The target is a bacterial DNA-binding transcriptional regulator. The site spans a cluster of helices and loops in the middle of its sequence, a stretch farther along the chain, and a helix near the C-terminus. All structures and effects on binding here are a model's predictions, presumably reasonable but never measured.

Target sequence: MITTKKRFTEDGYRREPWFRSLCAALLSNKNEEEMANFLRDVATLSELQAWSERLEVARQLVQGLSYRQVAANTGASTTTVTRVAKFIENGPGGYRKFLHAHRHHRMLAKPLQRSDQVNTNTPSSHSKVSSDSSPSAKKDVLRKYLGR

Starting design, a 92-residue helical minibinder: SEAAEIAIALAYILEENEGDFKLFFKFLDRIEEKVKGMSKSEALSFLSEIKSEGLDYIASQDNEDADFYYDMFRKEFDDALSKVKSGDYSDN

The predicted pose of the binder on its target:
């Protein structure tokens, strides 16, 4: 009985028979009362509270609230808020589907222009200030403000 | 300028330290404390410059997480600016 307990892996957890069984059980519930009964059988109150908190964090992030405001509103740590934000962006899409959210794209300056958009004319010239200082200049800024 | 230097330092915390978010949010709190000693007009100008310079820096980096950092940075400063504009920041 001294075997190392095998942990789920990102590459394989969906194929684990017990995980598939859990999904089937969740899908068998027909309404909120049945779902709540099953969740309460399987999860502790502490786990249910943590899951509910993460969903509310996700809802507020999708609304556009800042991470610190979401933390203040929900009581979650900024670490938890940031973790949820990463799953909204890079996770398998459960949050995005439920909350009707889209991935962020093109947050970087959009250098490519379609000629068909020329009429929306903000001359996009020149926020193109490269701050590509040398690596040592970046470290000097860090030292100045962080005391390193 | 001081705002530009702060913006670069904040963005660098996100990039260089593999997203040291705890330090990032702590630094933001410090900045918001600093602006409490300014007039409303000065606070808006200072925060707006940090936002603009920081977002430009993040957008200029070829970092696979740049979209994530950009959104986080923008939300934090939009919130800070909104508080000053609405008077949640100490008036006058």
């Amino acid at each position: 009985m001294i075997t190392t307990k095998k942990r789920f892996t990102e590459d394989g957890y969906r194929r684990e028979p017990w995980f598939r069984s859990l999904c089937a059980a969740l899908l068998s519930n027909k309404n909120e009362e049945e779902m709540a009964n099953f969740l309460r059988d399987v999860a502790t109150l502490s786990e249910l509270q943590a899951w509910s908190e993460r969903l509310e964090v996700a809802r507020q992030l999708v609304q556009g609230l800042s991470y610190r405001q979401v933390a203040a509103n929900t009581g979650a740590s900024t670490t938890t808020v940031t973790r949820v934000a990463k799953f909204i962006e890079n996770g398998p899409g459960g949050y995005r589907k439920f909350l009707h959210a889209h991935r962020h794209h093109r947050m970087l300056a959009k250098p490519l222009q379609r000629s068909d958009q020329v009429n929306t004319n903000t001359p996009s010239s020149h926020s193109k200030v490269s701050s590509d200082s040398s690596p040592s200049a970046k470290k000097d800024v860090l030292r100045k403000y962080l005391g390193r | 300028s001081e705002a530009a230097e702060i913006a670069i330092a904040l963005a660098y915390i996100l990039e260089e330290n593999e997203g040291d978010f705890k330090l990032f949010f702590k630094f933001l709190d410090r900045i918001e404390e600093k602006v409490k000693g300014m007039s409303k007009s000065e606070a808006l100008s200072f925060l707006s410059e940090i936002k603009s310079e920081g977002l430009d820096y993040i957008a200029s980096q070829d970092n696979e997480d740049a979209d994530f950092y950009y959104d986080m940075f923008r939300k934090e400063f939009d919130d800070a600016l909104s508080k000053v504009k609405s008077g949640d920041y100490s008036d006058n």

Each trial is compared with the parent, the best design up to that point. Mutations are always in the binder.

Trial 1 combines I6V in helix 1 with F68M and M72E in helix 4. Ile6 packs on the target's Tyr145, Phe68 on its Ala85, Lys86 and Glu89, and Met72 on its Tyr67. Against the parent, the variant is predicted to bind far more weakly. No reliable pose emerges. Shrinking or charging these nonpolar contacts could be costly, but the blame cannot be divided.

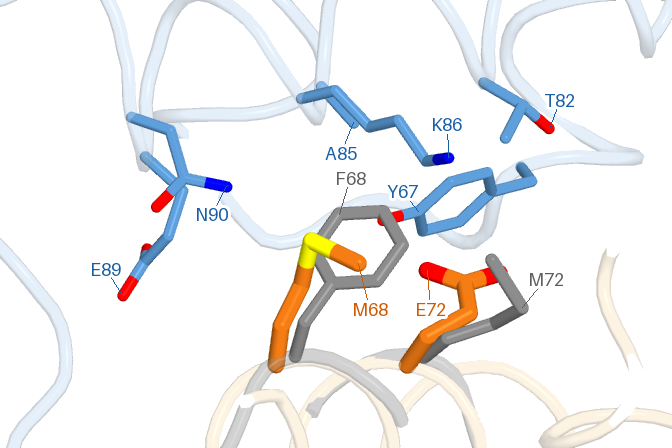
F68M and M72E, overlaid on the parent's pose near the target's Tyr67, Ala85, Lys86 and Glu89, with old side chains gray, new ones orange and target residues blue. Throughout, dashed lines are the polar contacts of just the one model drawn; the discussion ignores those that don't recur across predictions.

Trial 2 makes E76V in helix 4. Glu76 rests on the target's Ser66 and Tyr67, hydrogen-bonds to the backbone of Tyr67 and Arg68, and forms a salt bridge with Arg68. With E76V, predicted affinity drops sharply. The binder cannot be placed with confidence, probably because valine can neither accept those hydrogen bonds nor pair with the charge.

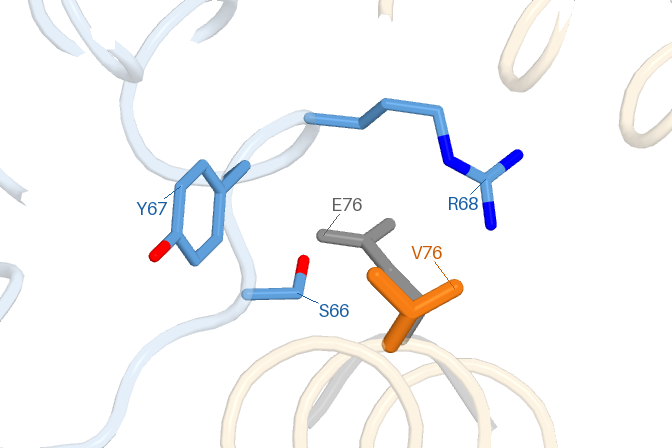
E76V, overlaid on the parent's pose beside the target's Ser66, Tyr67 and Arg68.

Trial 3 makes M72L, changing the methionine that lies against the target's Tyr67. Once it is made, the modelled interaction is undermined. Leucine still touches Tyr67, and a backbone hydrogen bond to the target's Arg106 appears, but the binder's Asp67 and Asp79 lose their hydrogen bonds to the target. A branched side chain may fit less well than flexible methionine.

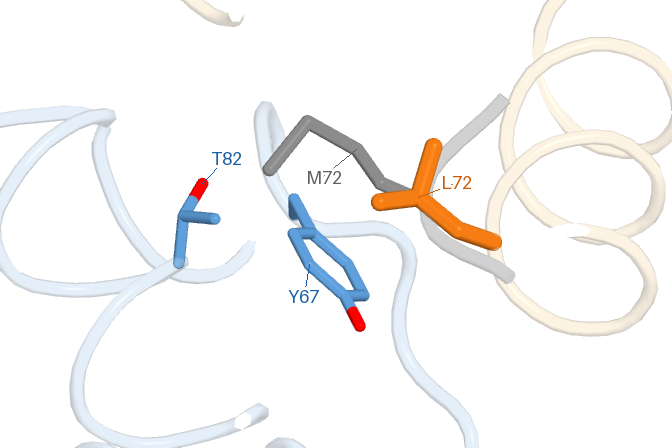
M72L with the target's Tyr67 and Thr82.

Trial 4 puts arginine at the same Tyr67 contact, M72R. The change is predicted to hurt binding badly, and leaves no dependable pose. The spot seems to suit a slim, uncharged side chain.

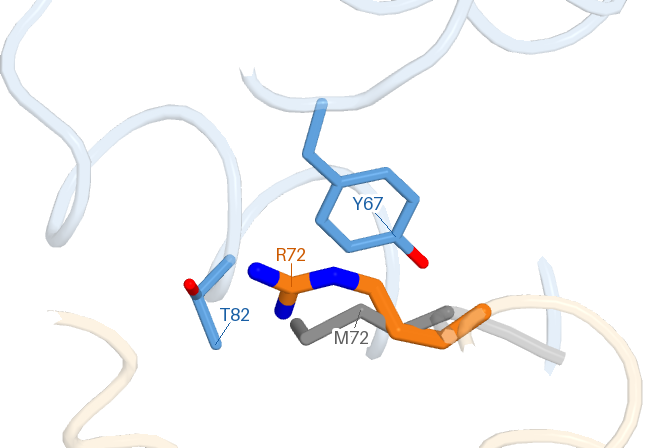
M72R with the target's Tyr67 and Thr82.

Trial 5 makes K75T in helix 4. Lys75 donates a hydrogen bond to the backbone of the target's Leu61 and lies along Gly64 and Ser66. K75T appears to impair binding in the model. Threonine only grazes Gly64, Ser66 and Tyr67, and is presumably too short to reach Leu61.

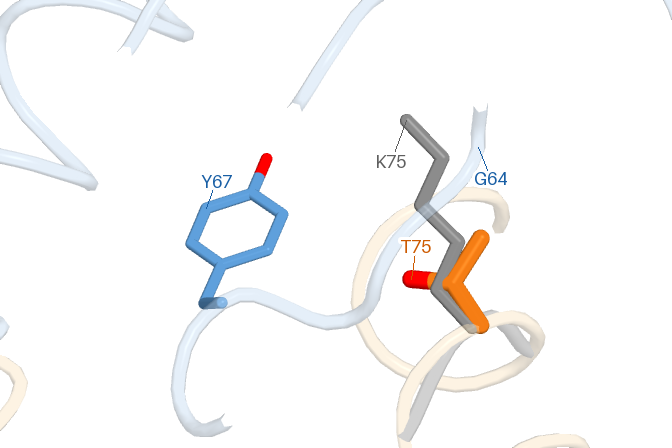
K75T by the target's Gly64 and Tyr67, with the parent overlaid on the new pose.

Trial 6 makes K75N, replacing that same lysine and its bond to the target's Leu61. The variant is expected to bind much more weakly than the parent. Asparagine merely brushes the target's Gly64 to Ser66 loop, the binder shifts, and its Glu76 loses the bond to the Arg68 backbone. Polarity without length seems insufficient.

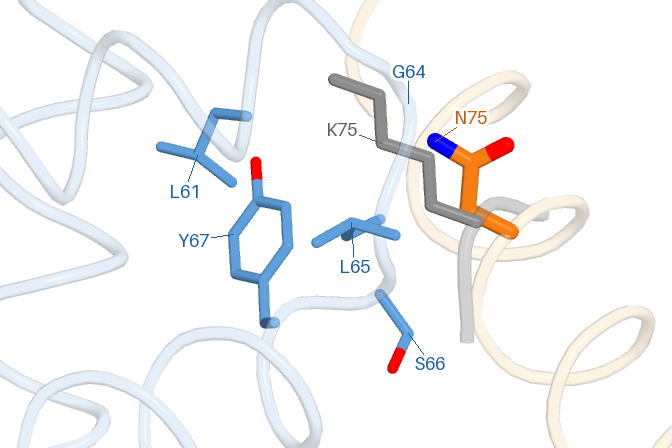
K75N beside the target's Leu61 and Gly64 to Tyr67.

Trial 7 combines E2V and E5R in helix 1 with F25L in helix 2. Glu2 grazes the target's Tyr145, Glu5 packs and hydrogen-bonds there, and Phe25 sits against the target's Tyr67, Arg68 and Thr78. With these mutations, affinity will probably fall steeply. No trustworthy pose results. Either the lost ring or the added positive charge near a lysine-rich target helix could be responsible.

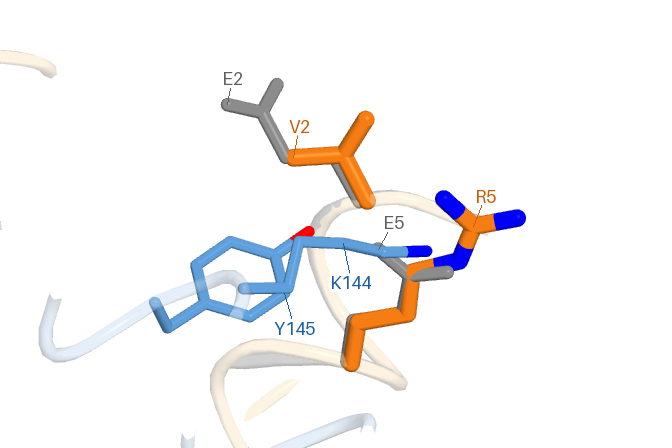
E5R and E2V, overlaid on the parent's pose near the target's Lys144 and Tyr145.

Trial 8 makes F68K alone, replacing the ring that covers the target's Ala85, Lys86 and Glu89. Once it is made, the predicted interaction is severely weakened, with no convincing pose. Although lysine could in principle pair with Glu89, this patch apparently prefers a broad nonpolar face.

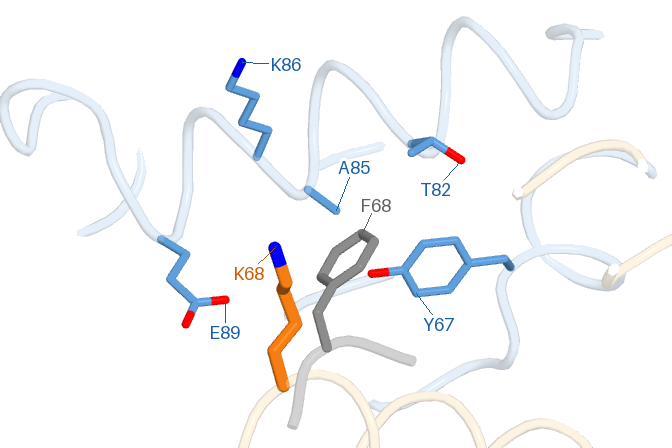
F68K with the target's Tyr67, Thr82, Ala85, Lys86 and Glu89.

Trial 9 makes L28A in helix 2, where Leu28 packs on the target's Arg68. The change is computed to hurt binding greatly. Alanine hardly reaches Arg68, and the binder moves, gaining a salt bridge to the target's Lys86 but losing contacts with Met107. Leucine's size probably helps set how the binder sits against the arginine.

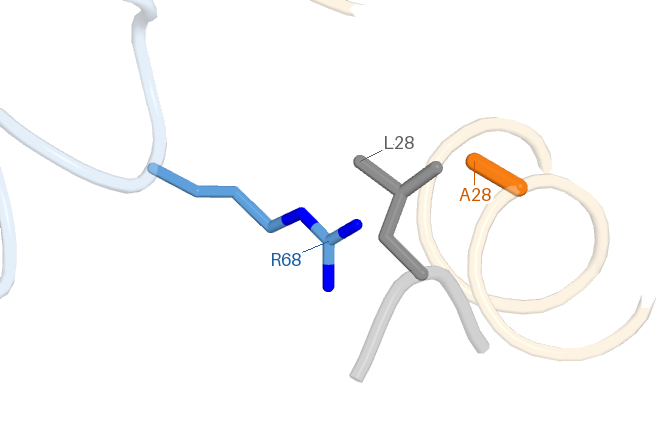
L28A with the target's Arg68.

Trial 10 makes E32Y in helix 2, where Glu32 forms a salt bridge with the target's Arg68. E32Y appears to impair predicted binding. Tyrosine packs on Arg68, but the bridge is gone, and the binder's Glu76 also loses its bridge and backbone bond to that residue. Ring packing seems a poor exchange for charge pairing.

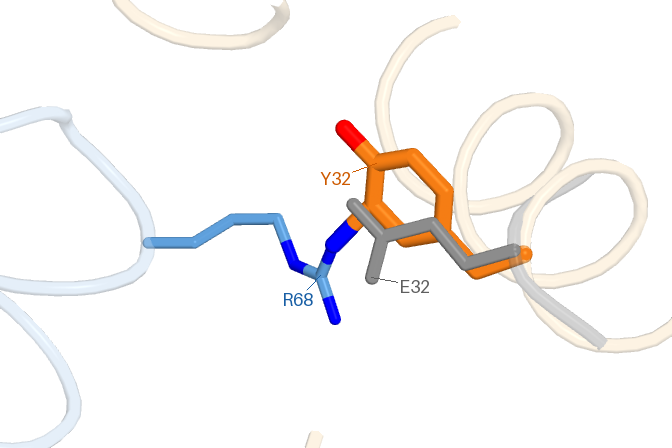
E32Y by the target's Arg68, with the parent overlaid on the new pose.

Trial 11 combines E2R, E5M and, in helix 4, D67S. The glutamates touch the target's Tyr145, while Asp67 packs on its Met107 and bonds to that backbone. The variant is predicted to bind more weakly than the parent. In a shifted pose, Arg2 and Met5 find no lasting contact, and Ser67 only skims the target's Glu89 and Leu108. Any of these losses could matter.

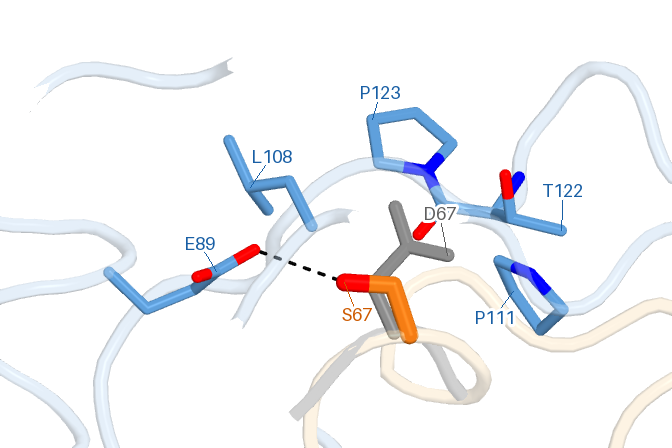
D67S near the target's Glu89, Leu108 and Pro111, with the parent overlaid on the new pose.

Trial 12 makes K75R, again at the lysine that bonds to the target's Leu61 and lies along Gly64 and Ser66. With K75R, affinity is expected to increase, and the variant becomes the parent. Arginine bonds to the backbones of both Leu61 and Leu65 and adds packing on Leu61 and Tyr67. The pose adjusts, with the binder's Glu2 taking over from Glu5 in bonding to the target's Tyr145. Arginine likely succeeds by keeping lysine's reach and charge while offering more donors to the backbone carbonyls.

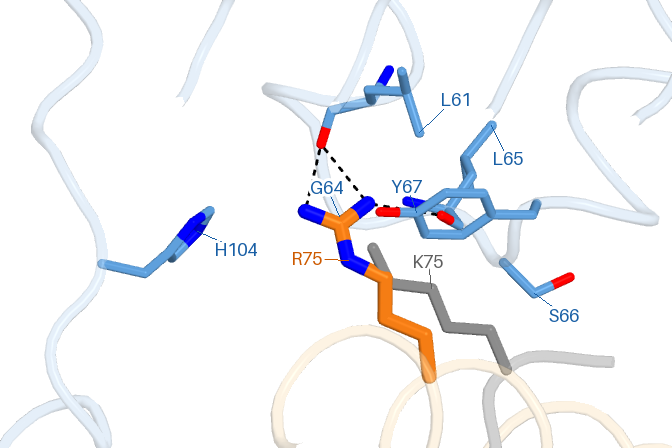
K75R with the target's Leu61, Gly64 to Tyr67, and His104.

Trial 13 combines F27L in helix 2 with D67E and A80L in helix 4. In the new parent, Phe27 packs on the target's Leu142, Tyr145 and Leu146, Asp67 makes a salt bridge and backbone bond with its Arg106, and Ala80 has no stable contact. Once these are made, the modelled interaction is strengthened, and all three are carried forward. Leu27 packs on the target's Val141, Leu142 and Leu146, Glu67 rests on His105 and Arg106 close to the like-charged Glu89, and Leu80 grazes Arg68. Helix 1 resettles against the target's Ser134 and Ala137. The contacts do not clearly explain the gain, and no single mutation can be credited.

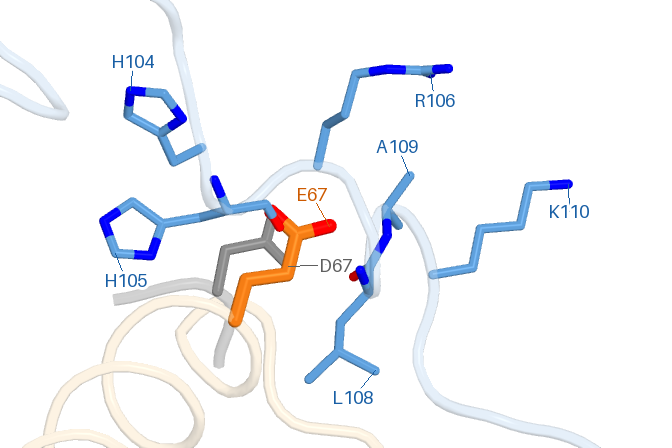
D67E with the target's His104 to Arg106 and Leu108 to Lys110.

Trial 14 makes R75L. Arg75 bonds to the backbones of the target's Leu61 and Leu65 and packs on Gly64, Ser66 and Tyr67. The change is predicted to hurt binding heavily. Leucine keeps only the Gly64 contact, and the binder shifts. This loop again seems to need a long hydrogen-bond donor.

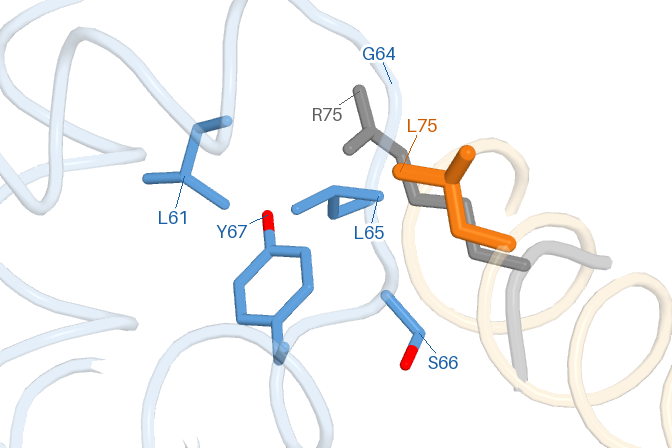
R75L with the target's Leu61 and Gly64 to Tyr67.

Trial 15 combines N17G in a loop, A59L in helix 3 and E76D. Asn17 has no regular target contact, Ala59 touches the target's Leu112, and Glu76 engages its Ser66, Tyr67 and Arg68. The set appears to impair computed binding severely. Asp76 keeps the same interactions, Gly17 stays clear of the target, Leu59 loses Leu112, and the pose moves. The shorter acid may pull the binder out of position, but the other mutations could equally be the cause.

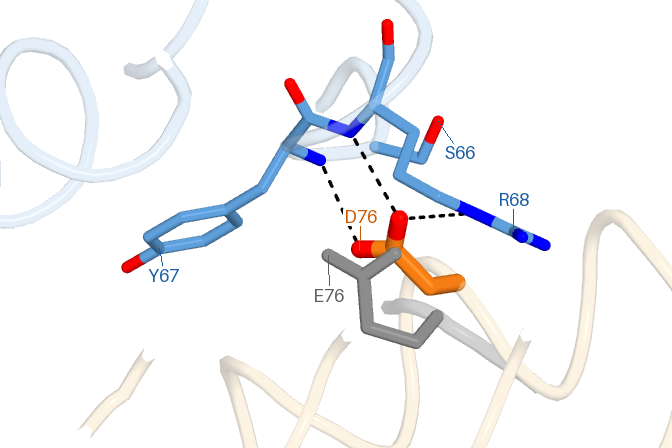
E76D with the target's Ser66, Tyr67 and Arg68.

Trial 16 makes L28W, at the leucine packed on the target's Arg68. The variant is predicted to bind far more weakly than the parent. Tryptophan still packs on Arg68, but the binder shifts and helix 1 loses contacts with the target's Ser134 and Ala137. Since alanine also fares badly, the position seems to need a medium-sized side chain.

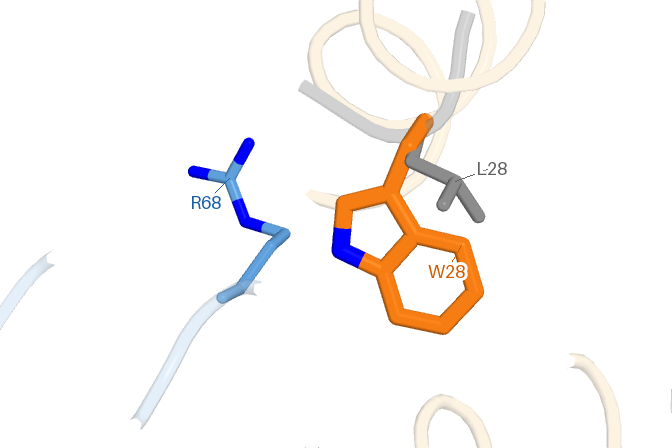
L28W with the target's Arg68.

The best design is that of trial 13, carrying F27L, D67E, K75R and A80L. It has a confidently modelled interface and is predicted to bind far better than the start.

Final design: SEAAEIAIALAYILEENEGDFKLFFKLLDRIEEKVKGMSKSEALSFLSEIKSEGLDYIASQDNEDAEFYYDMFRREFDDLLSKVKSGDYSDN

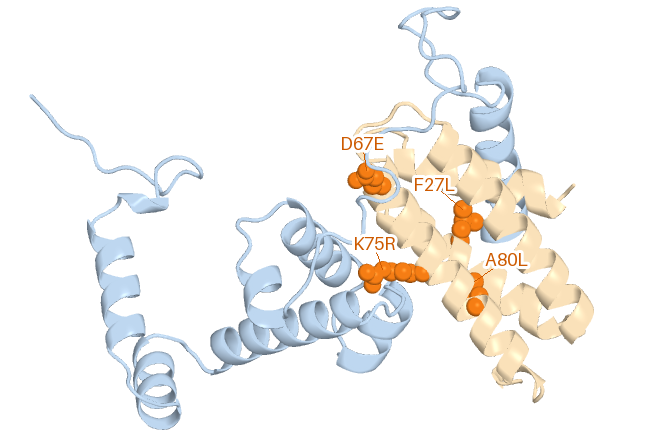
The final complex, with the target pale blue, the binder pale orange and side chains that differ from the start as orange spheres.

The predictions favor a binder built around the target's Leu61 to Arg68 segment. Binder position 75 needs a long, positive hydrogen-bond donor for the backbone there, with arginine the best tried. Glutamates at 32 and 76 should pair with the target's Arg68, supported by a medium-sized leucine at 28. Methionine at 72 suits the target's Tyr67, and phenylalanine at 68 suits its Ala85 and Lys86. The binder's helix 1 and Leu27 supply nonpolar packing on the target's C-terminal helix, though no single mutation tests that patch. The predictions argue against shorter, uncharged residues at 75, positive charge at 68 or 72, much smaller or larger side chains at 28, and trading either glutamate for a nonpolar or aromatic residue.